# Tuning a helical minibinder against a DinB-like protein

The starting design is a 93-residue minibinder that lays its second and third helices against a DinB-like domain-containing protein from Reichenbachiella. All structures and outcomes here are computed predictions, with no experimental measurements behind them.

Target sequence (possibly one domain of the protein): MKRSELLQALTADTLQIIEEVKVFEAYEEEVLTRRSNPNKWSVVECLEHLNIADAHYLLLFDQKLPNGLVSEEVEYKSSWVGSYFVKSMKPRTDGTIPSPMRTLRKFDPEVVVHQDTLSKFLEDQHELLRYLEMCHSLDLKRIKIPSAIGRIVTFRLGDALRFLVAHNQRHVIQAKNVLRELGV

Starting binder: SRFERGVRRIRRGLREARRELRDFERAIRRGDHRRAKRAYRAAERTLRRVIRGLDNLPGAEEHLEIALRLFRELEYLLMLIQYYYERYNVDNL

This is the structural model for those sequences.
Amino acid sequence: MKRSELLQALTADTLQIIEEVKVFEAYEEEVLTRRSNPNKWSVVECLEHLNIADAHYLLLFDQKLPNGLVSEEVEYKSSWVGSYFVKSMKPRTDGTIPSPMRTLRKFDPEVVVHQDTLSKFLEDQHELLRYLEMCHSLDLKRIKIPSAIGRIVTFRLGDALRFLVAHNQRHVIQAKNVLRELGV
Amino acid sequence: SRFERGVRRIRRGLREARRELRDFERAIRRGDHRRAKRAYRAAERTLRRVIRGLDNLPGAEEHLEIALRLFRELEYLLMLIQYYYERYNVDNL
Repeated sequence: MKRSELLQALTADTLQIIEEVKVFEAYEEEVLTRRSNPNKWSVVECLEHLNIADAHYLLLFDQKLPNGLVSEEVEYKSSWVGSYFVKSMKPRTDGTIPSPMRTLRKFDPEVVVHQDTLSKFLEDQHELLRYLEMCHSLDLKRIKIPSAIGRIVTFRLGDALRFLVAHNQRHVIQAKNVLRELGV
Repeated sequence: SRFERGVRRIRRGLREARRELRDFERAIRRGDHRRAKRAYRAAERTLRRVIRGLDNLPGAEEHLEIALRLFRELEYLLMLIQYYYERYNVDNL
């Protein structure tokens, strides 16, 4: 797949995520912090989980991308392992979410009312957009990003970007499902 | 074939990692923290080798069903080893 096409698609996906999360700002804080079921996260908990996970990747991007290896290659090829984990994050064509990965304890949100959780998420998505633009000149294969999934999985930069965006899509969909279940 | 040899190597690694994680759990249950830590580190090394084997598996695209089965086994063990790492605070054993 062409590097430019991959990065353009991830940029478009991130812009869509921003628009969808902005819709959450119209809801009362009490609705956004309410769980539809005791075993499910609220909207705020979904976004706080994303803030914690995204902070892992954004910190690594800040450390690795400004002086990262450059590339003029036109094509990007994912690793087999990277492609598998990306696919496992994406919602299915019918809108269902594939087999859930168990959330790591360090990424489990605390039950806390955070007035700035939405604004923090949106700020971080805009930061991600800036890194996606920077990535147009970078070596998406050789730059390696330790995953937030666990200690053993290390992604190629291109796969880390794909996983991050897919993970954001997954939990934004989960948050939208919570609102639907609450009748709002 | 190269594919068949690669699959056998990956399956052997998956079995080995499974045994090492079982050894970890037994050692934890008995309070043998030194053995538990060794078993955990062995499982880490084995799983990293399996990941490399899957990434470099020749002919995986022509044998997608087999490849996906191996990925599902790997995913389960990666989740299990991470669960043990967090649950038992492995770095401080």

The binder covers two main patches. One is a hydrophobic target helix bearing W80, V81, Y84 and F85, met by binder residues including D55, F71 and E75. The other is the target loop from G150 to V153, met by binder E44, L78, Q82 and their neighbours. Substitutions are always in the binder, and target residues are marked as such.

## 1. Y40A and E44R

On helix 2, Y40 grazes target R151, while E44 forms a salt bridge with that arginine and rests against target I152. The variant ranks lower than the start and has no reliable docked position. E44R probably contributes by turning an attraction into a repulsion between two positive charges.

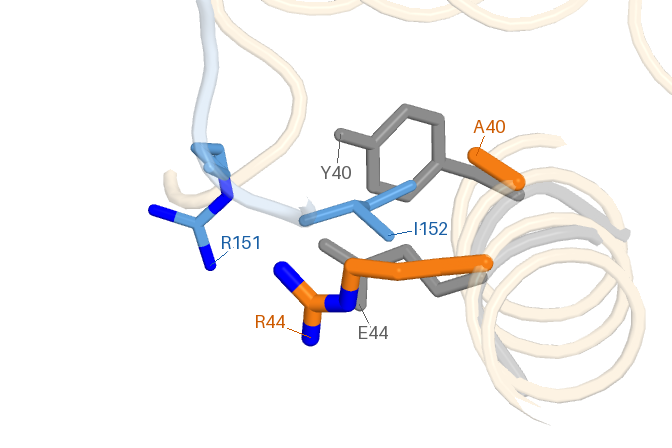
E44R and Y40A overlaid on the earlier pose near target R151 and I152, with old side chains gray, new ones orange and target residues blue. These views use one predicted model apiece and draw its polar contacts as dashes; the text follows the consensus of the predictions, so the two can differ.

## 2. L54F, D55F, R72L and E86D

D55 on helix 2 hydrogen-bonds to the backbone of target W80 and V81, which L54 only brushes. On helix 3, R72 lightly touches target Y84, and E86 skims target R105 and K106.

The modelled interface deteriorates sharply, leaving no dependable pose. Phenylalanine cannot accept backbone hydrogen bonds as aspartate does, which makes D55F one plausible cause.

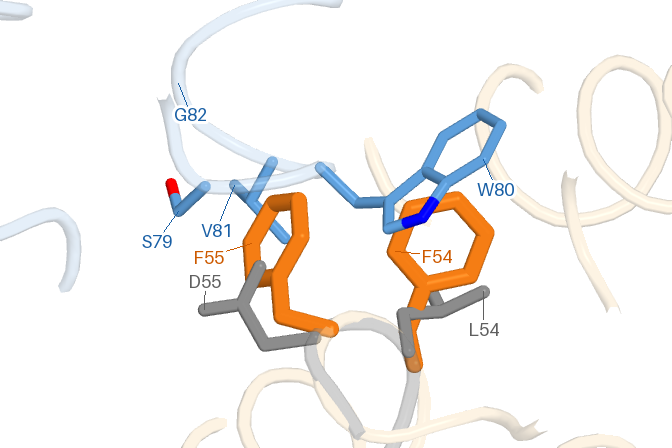
D55F and L54F laid onto the earlier pose, beside target S79, W80, V81 and G82.

## 3. L47P, D55E, M79R and D91A

Besides lengthening the backbone-binding D55, this step changes L47 (helix 2, against target I152), M79 (helix 3, against target M101) and D91 (a loop residue just reaching target R151).

It ranks far lower, and its placement is uncertain. Proline likely disrupts helix 2, although a longer acid at 55 or a charge at 79 could also hurt.

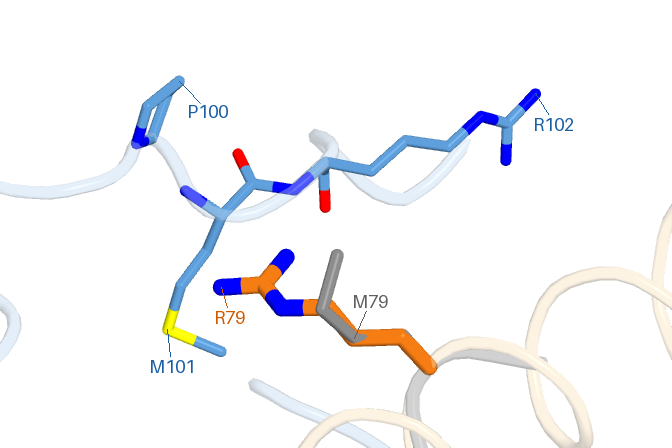
M79R superimposed on the earlier pose, with target P100, M101 and R102.

## 4. R48W and Q82W

R48 on helix 2 lies against target I152. Q82 on helix 3 contacts target L104 and G150 and hydrogen-bonds to the backbone of target R151.

This pair also ranks far lower, without a convincing pose, so the start remains the working design. Two tryptophans may be too bulky to fit around the target loop.

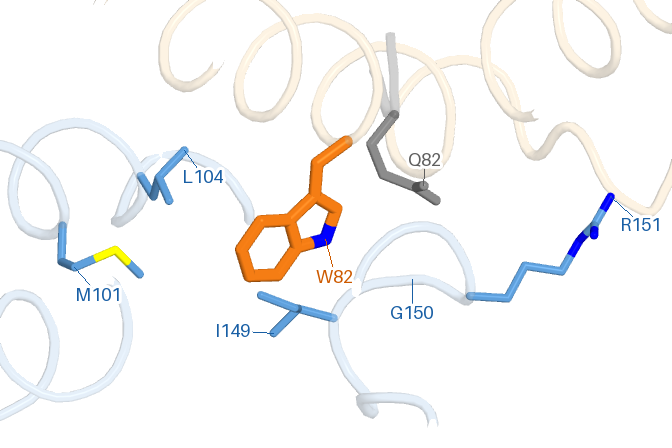
Q82W with target M101, L104, I149, G150 and R151.

## 5. G6R and F71M

G6 on helix 1 makes no lasting target contact. F71 on helix 3 sits against target W80, V81 and Y84.

The modelled interface improves greatly, and both substitutions enter the working design. M71 keeps those partners and adds target F85, while target W80 gains binder A67 and loses binder E61. Flexible methionine probably fits among the aromatic side chains better than a rigid ring. R6 still has no steady contact, but it may stabilize helix 1, so the credit cannot be divided.

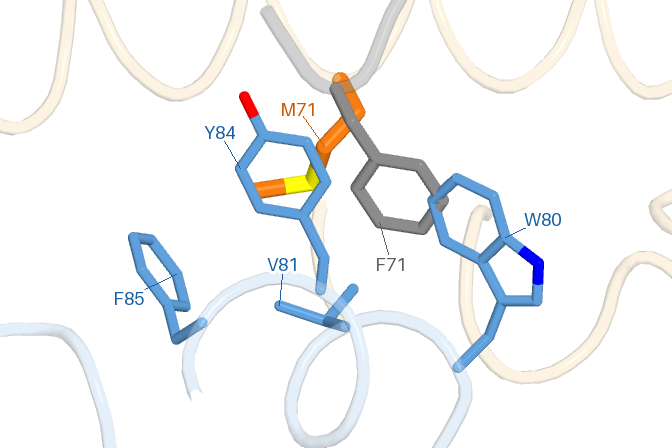
F71M among target W80, V81, Y84 and F85.

## 6. E75L and I81H

Both sit on helix 3. E75 hydrogen-bonds to target Y84 and leans on it and target F85, while I81 touches target I152.

The result ranks far below the working design and cannot be placed with confidence. Likely costs are the missing hydrogen bond and a polar histidine facing a hydrophobic side chain.

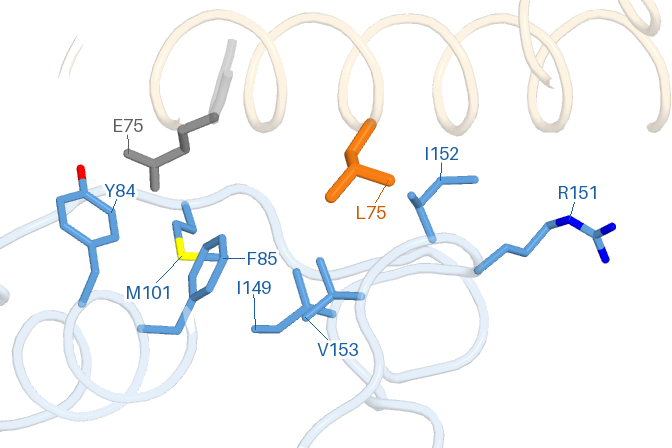
E75L overlaid on the earlier pose, with target residues including Y84, F85 and I152.

## 7. A60K, I66T, I81A and N92D

A60, in the loop between helices 2 and 3, touches target W80, and I81 contacts target I152. Neither I66 on helix 3 nor N92 in the tail has a steady target partner.

The variant ranks higher, and all four substitutions carry forward into the working design. K60 still meets target W80, now joined by binder L54, while A81 only grazes target I152 and E75 loses target F85. The contacts do not clearly explain the gain.

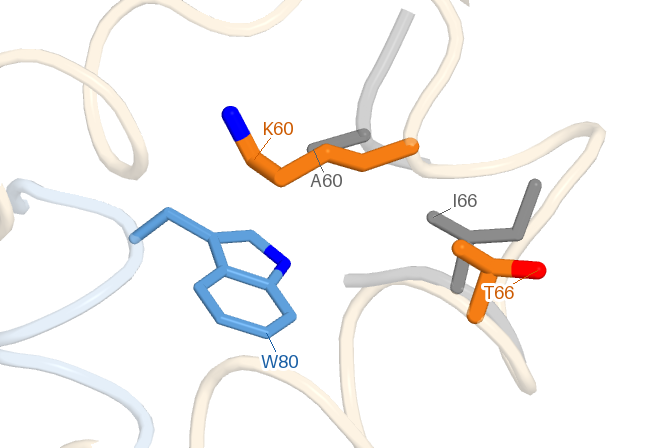
A60K and I66T, shown with target W80.

## 8. E44Q and E75W

These replace the acid paired with target R151 and the acid hydrogen-bonded to target Y84. The modelled interface deteriorates badly, and the binder shifts.

Q44 keeps target I152 but trades the salt bridge for a hydrogen bond to the backbone of target G150. W75 rests on target F85 instead of Y84. The two glutamates may help hold the binder in register across both patches.

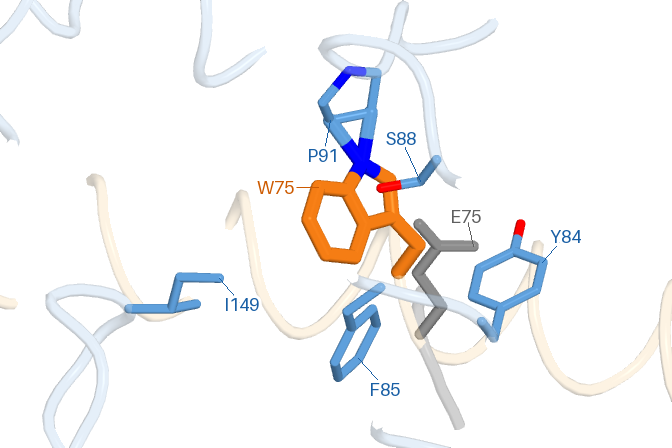
E75W with target Y84, F85, S88, P91 and I149.

## 9. Y40K, K60A, E86D and D91L

In the working design, E86 lies against target L104 and forms a salt bridge with target K106. K60 touches target W80, and Y40 and D91 both skim target R151.

Together the substitutions rank much lower. A60 retains its contact, K40 and L91 have no steady partners, and D86 merely brushes target L104. Aspartate is one carbon shorter than glutamate and may be unable to reach the lysine.

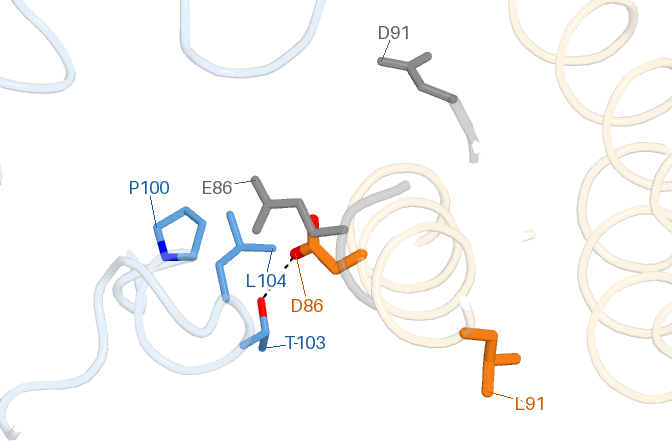
E86D and D91L near target P100, T103 and L104, with the old binder laid onto the new pose.

## 10. E65D and M71A

E65 on helix 3 has no steady target contact, whereas M71 spans target W80, V81, Y84 and F85. A large deterioration of the modelled interface follows.

A71 no longer reaches target V81 or F85, so it probably leaves the patch underfilled. Aspartate at 65 could also weaken the helix.

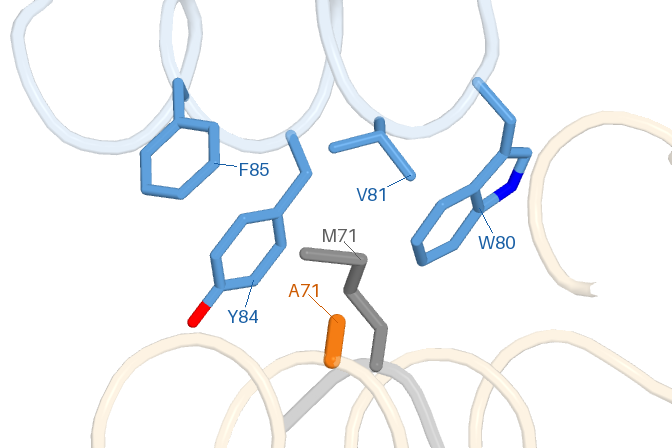
M71A facing target W80, V81, Y84 and F85.

## 11. K60P and Q82E

K60 rests on target W80, and Q82 touches target G150 while bonding to the backbone of target R151. The pair ranks lower.

P60 and E82 preserve these contacts, which therefore offer no explanation. Proline may constrain the binder's loop, or a charge at 82 may be costly to shield from water.

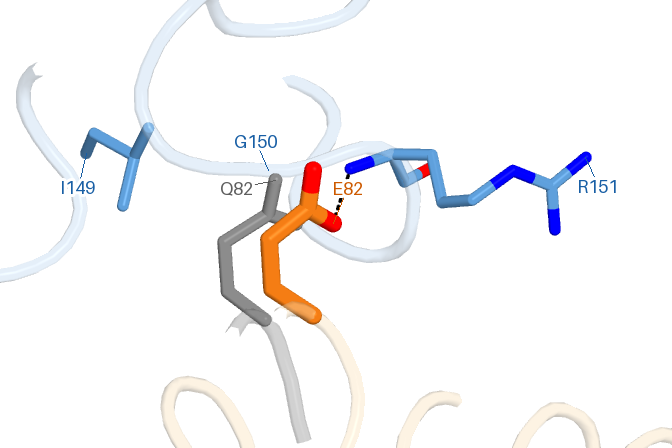
Q82E beside target I149, G150 and R151.

## 12. A67L and E75Y

A67 on helix 3 touches target W80, and E75 supplies the hydrogen bond to target Y84. With both enlarged, the design ranks far lower.

L67 still meets target W80, but binder L54 loses it. Y75 contacts target Y84 and F85 without the hydrogen bond. Extra aromatic contact seems a poor exchange for that bond, and leucine may crowd the tryptophan.

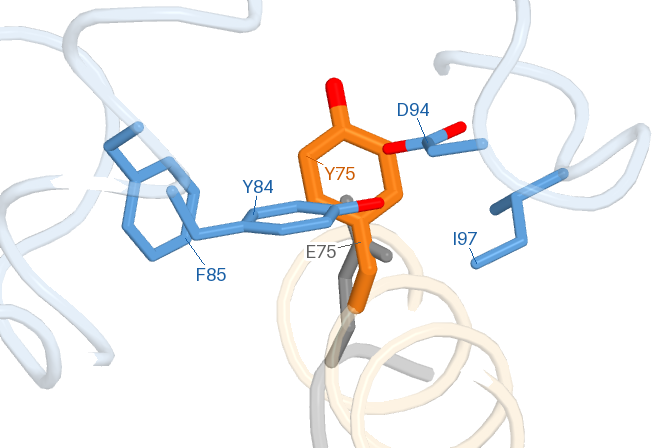
E75Y with target Y84, F85, D94 and I97.

## 13. R72E and L78F

R72 brushes target Y84, and L78 on helix 3 nestles against target I152 and V153. Here the modelled interface deteriorates substantially.

E72 remains peripheral, while F78 adds target I149 and G150. However, R48 loses target I152, and L54 loses target W80 and V81. The larger ring may disturb helix 2's seating, though the charge reversal could also matter.

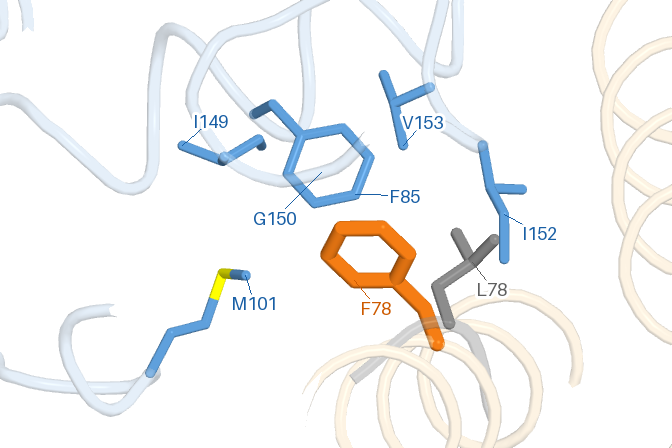
L78F among target F85, M101, I149, G150, I152 and V153.

## 14. I51Y, D55F, K60F and Y85W

I51 on helix 2 contacts target V81, D55 bonds to the backbone there, and K60 touches target W80. Y85 on helix 3 lies along target R151.

This aromatic set ranks much lower. Y51 gains target V153 and a hydrogen bond to the backbone of target T154, and F60 and W85 keep their partners. F55 touches target S79 and V81 but lacks aspartate's hydrogen bonds, a loss the new contacts may not repay.

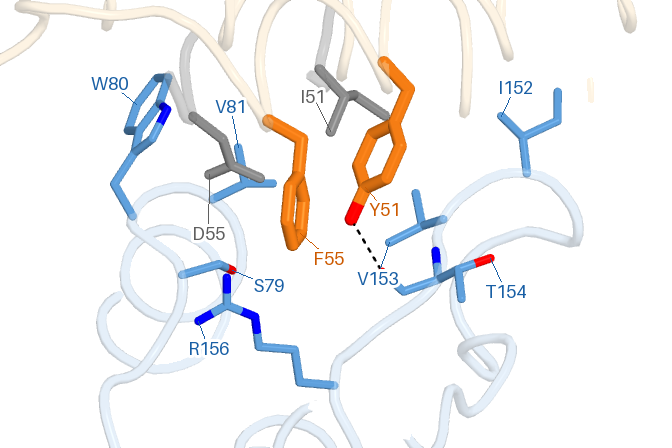
D55F and I51Y with target residues including S79, W80, V81, V153 and T154.

## 15. R72E and E86I

R72 sits at the edge of target Y84, while E86 engages target L104 and K106. The modelled interface deteriorates markedly.

E72 still only skims its neighbour, I86 has no steady contact, and Q82 loses its backbone hydrogen bond, although D91 gains a salt bridge to target R151. Losing the pairing with target K106 is a plausible cause, but R72E, shared with step 13, is also suspect.

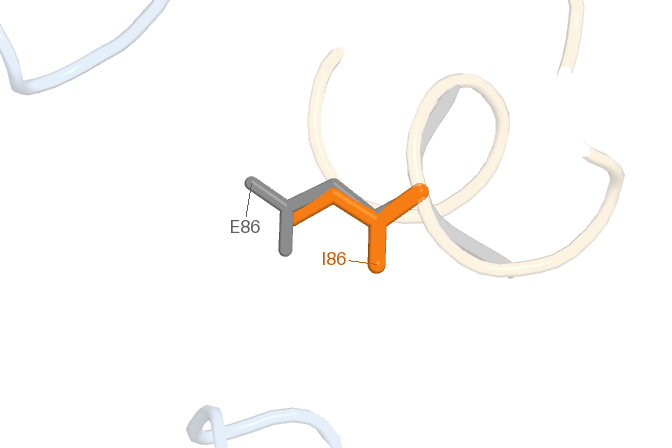
E86I, with the old binder laid onto the new pose and no target residue close enough to draw.

## 16. M71Y, E75M, M79L and A81T

Along helix 3, M71 fills the aromatic patch, E75 bonds to target Y84, M79 now touches target P100, and A81 grazes target I152.

The variant ranks far lower and yields no trustworthy pose. Restoring a ring at 71 while removing the carboxylate at 75 probably combines two liabilities suggested by earlier steps.

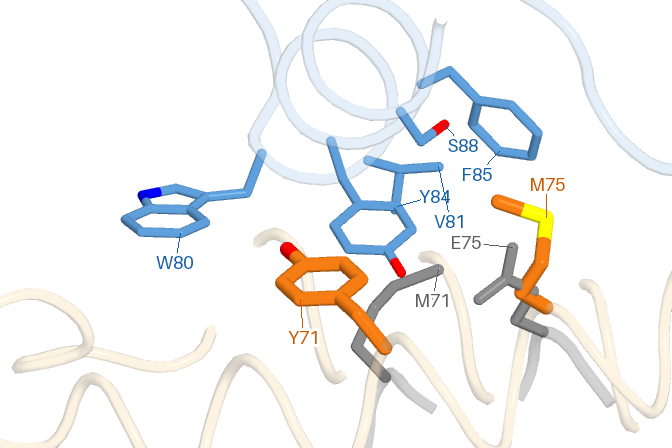
M71Y and E75M with target W80, V81, Y84, F85 and S88.

## 17. K60A, L68E, M71F and M79R

L68 on helix 3 covers target W80 and Y84 alongside M71. K60 touches target W80, and M79 meets target P100.

The modelled interface deteriorates severely. A60 keeps its contact, but E68 swaps hydrophobic packing for a salt bridge with target K87, F71 misses target F85, and R79 has no steady partner. The new ion pair apparently cannot offset the lost packing.

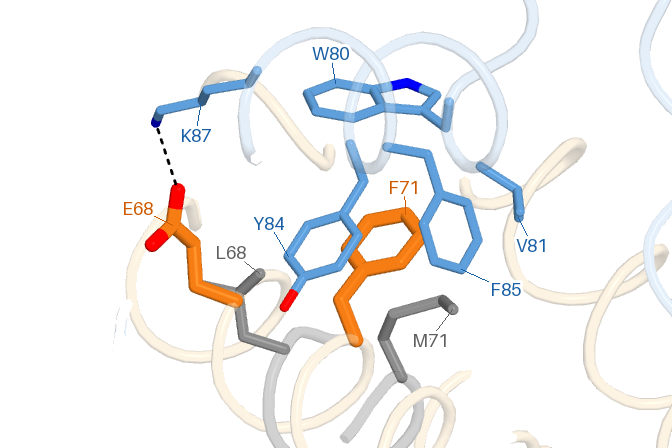
M71F and L68E with target W80, V81, Y84, F85 and K87.

## The best design and what this target wants

The working design from step 7 is the best overall. It carries G6R, A60K, I66T, F71M, I81A and N92D, ranks far higher than the start, and has a confidently predicted interface.

Final binder: SRFERRVRRIRRGLREARRELRDFERAIRRGDHRRAKRAYRAAERTLRRVIRGLDNLPGKEEHLETALRLMRELEYLLMLAQYYYERYNVDDL

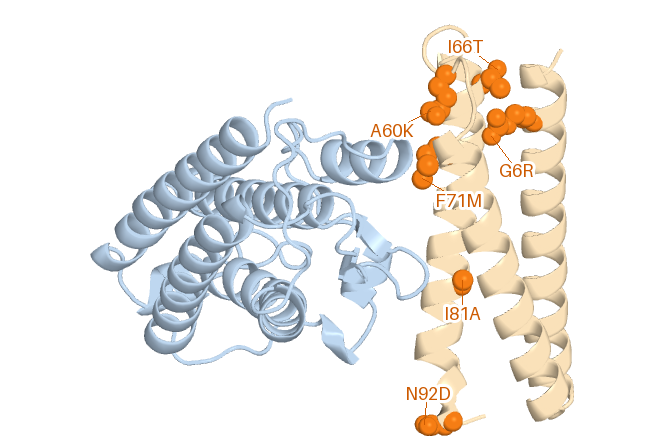
The final complex, with the target pale blue, the binder pale orange and side chains that differ from the start as orange spheres.

Every step changes several residues, so preferences at single positions are inferences. On the target's aromatic helix, the predictions favor flexible methionine at binder position 71, surrounded by I51, L54, A67 and L68. At target I152 and V153, they favor moderately sized aliphatic side chains such as binder L47 and L78.

Around these patches, they favor polar groups of suitable length and charge: D55 for the backbone of target W80 and V81, E75 for target Y84, E44 and Q82 for the side chain and backbone of target R151, and E86 for target K106.

The predictions argue against replacing those polar residues with hydrophobic bulk, putting alanine or a ring at 71, adding charge at 68 or 79, or placing proline within helix 2.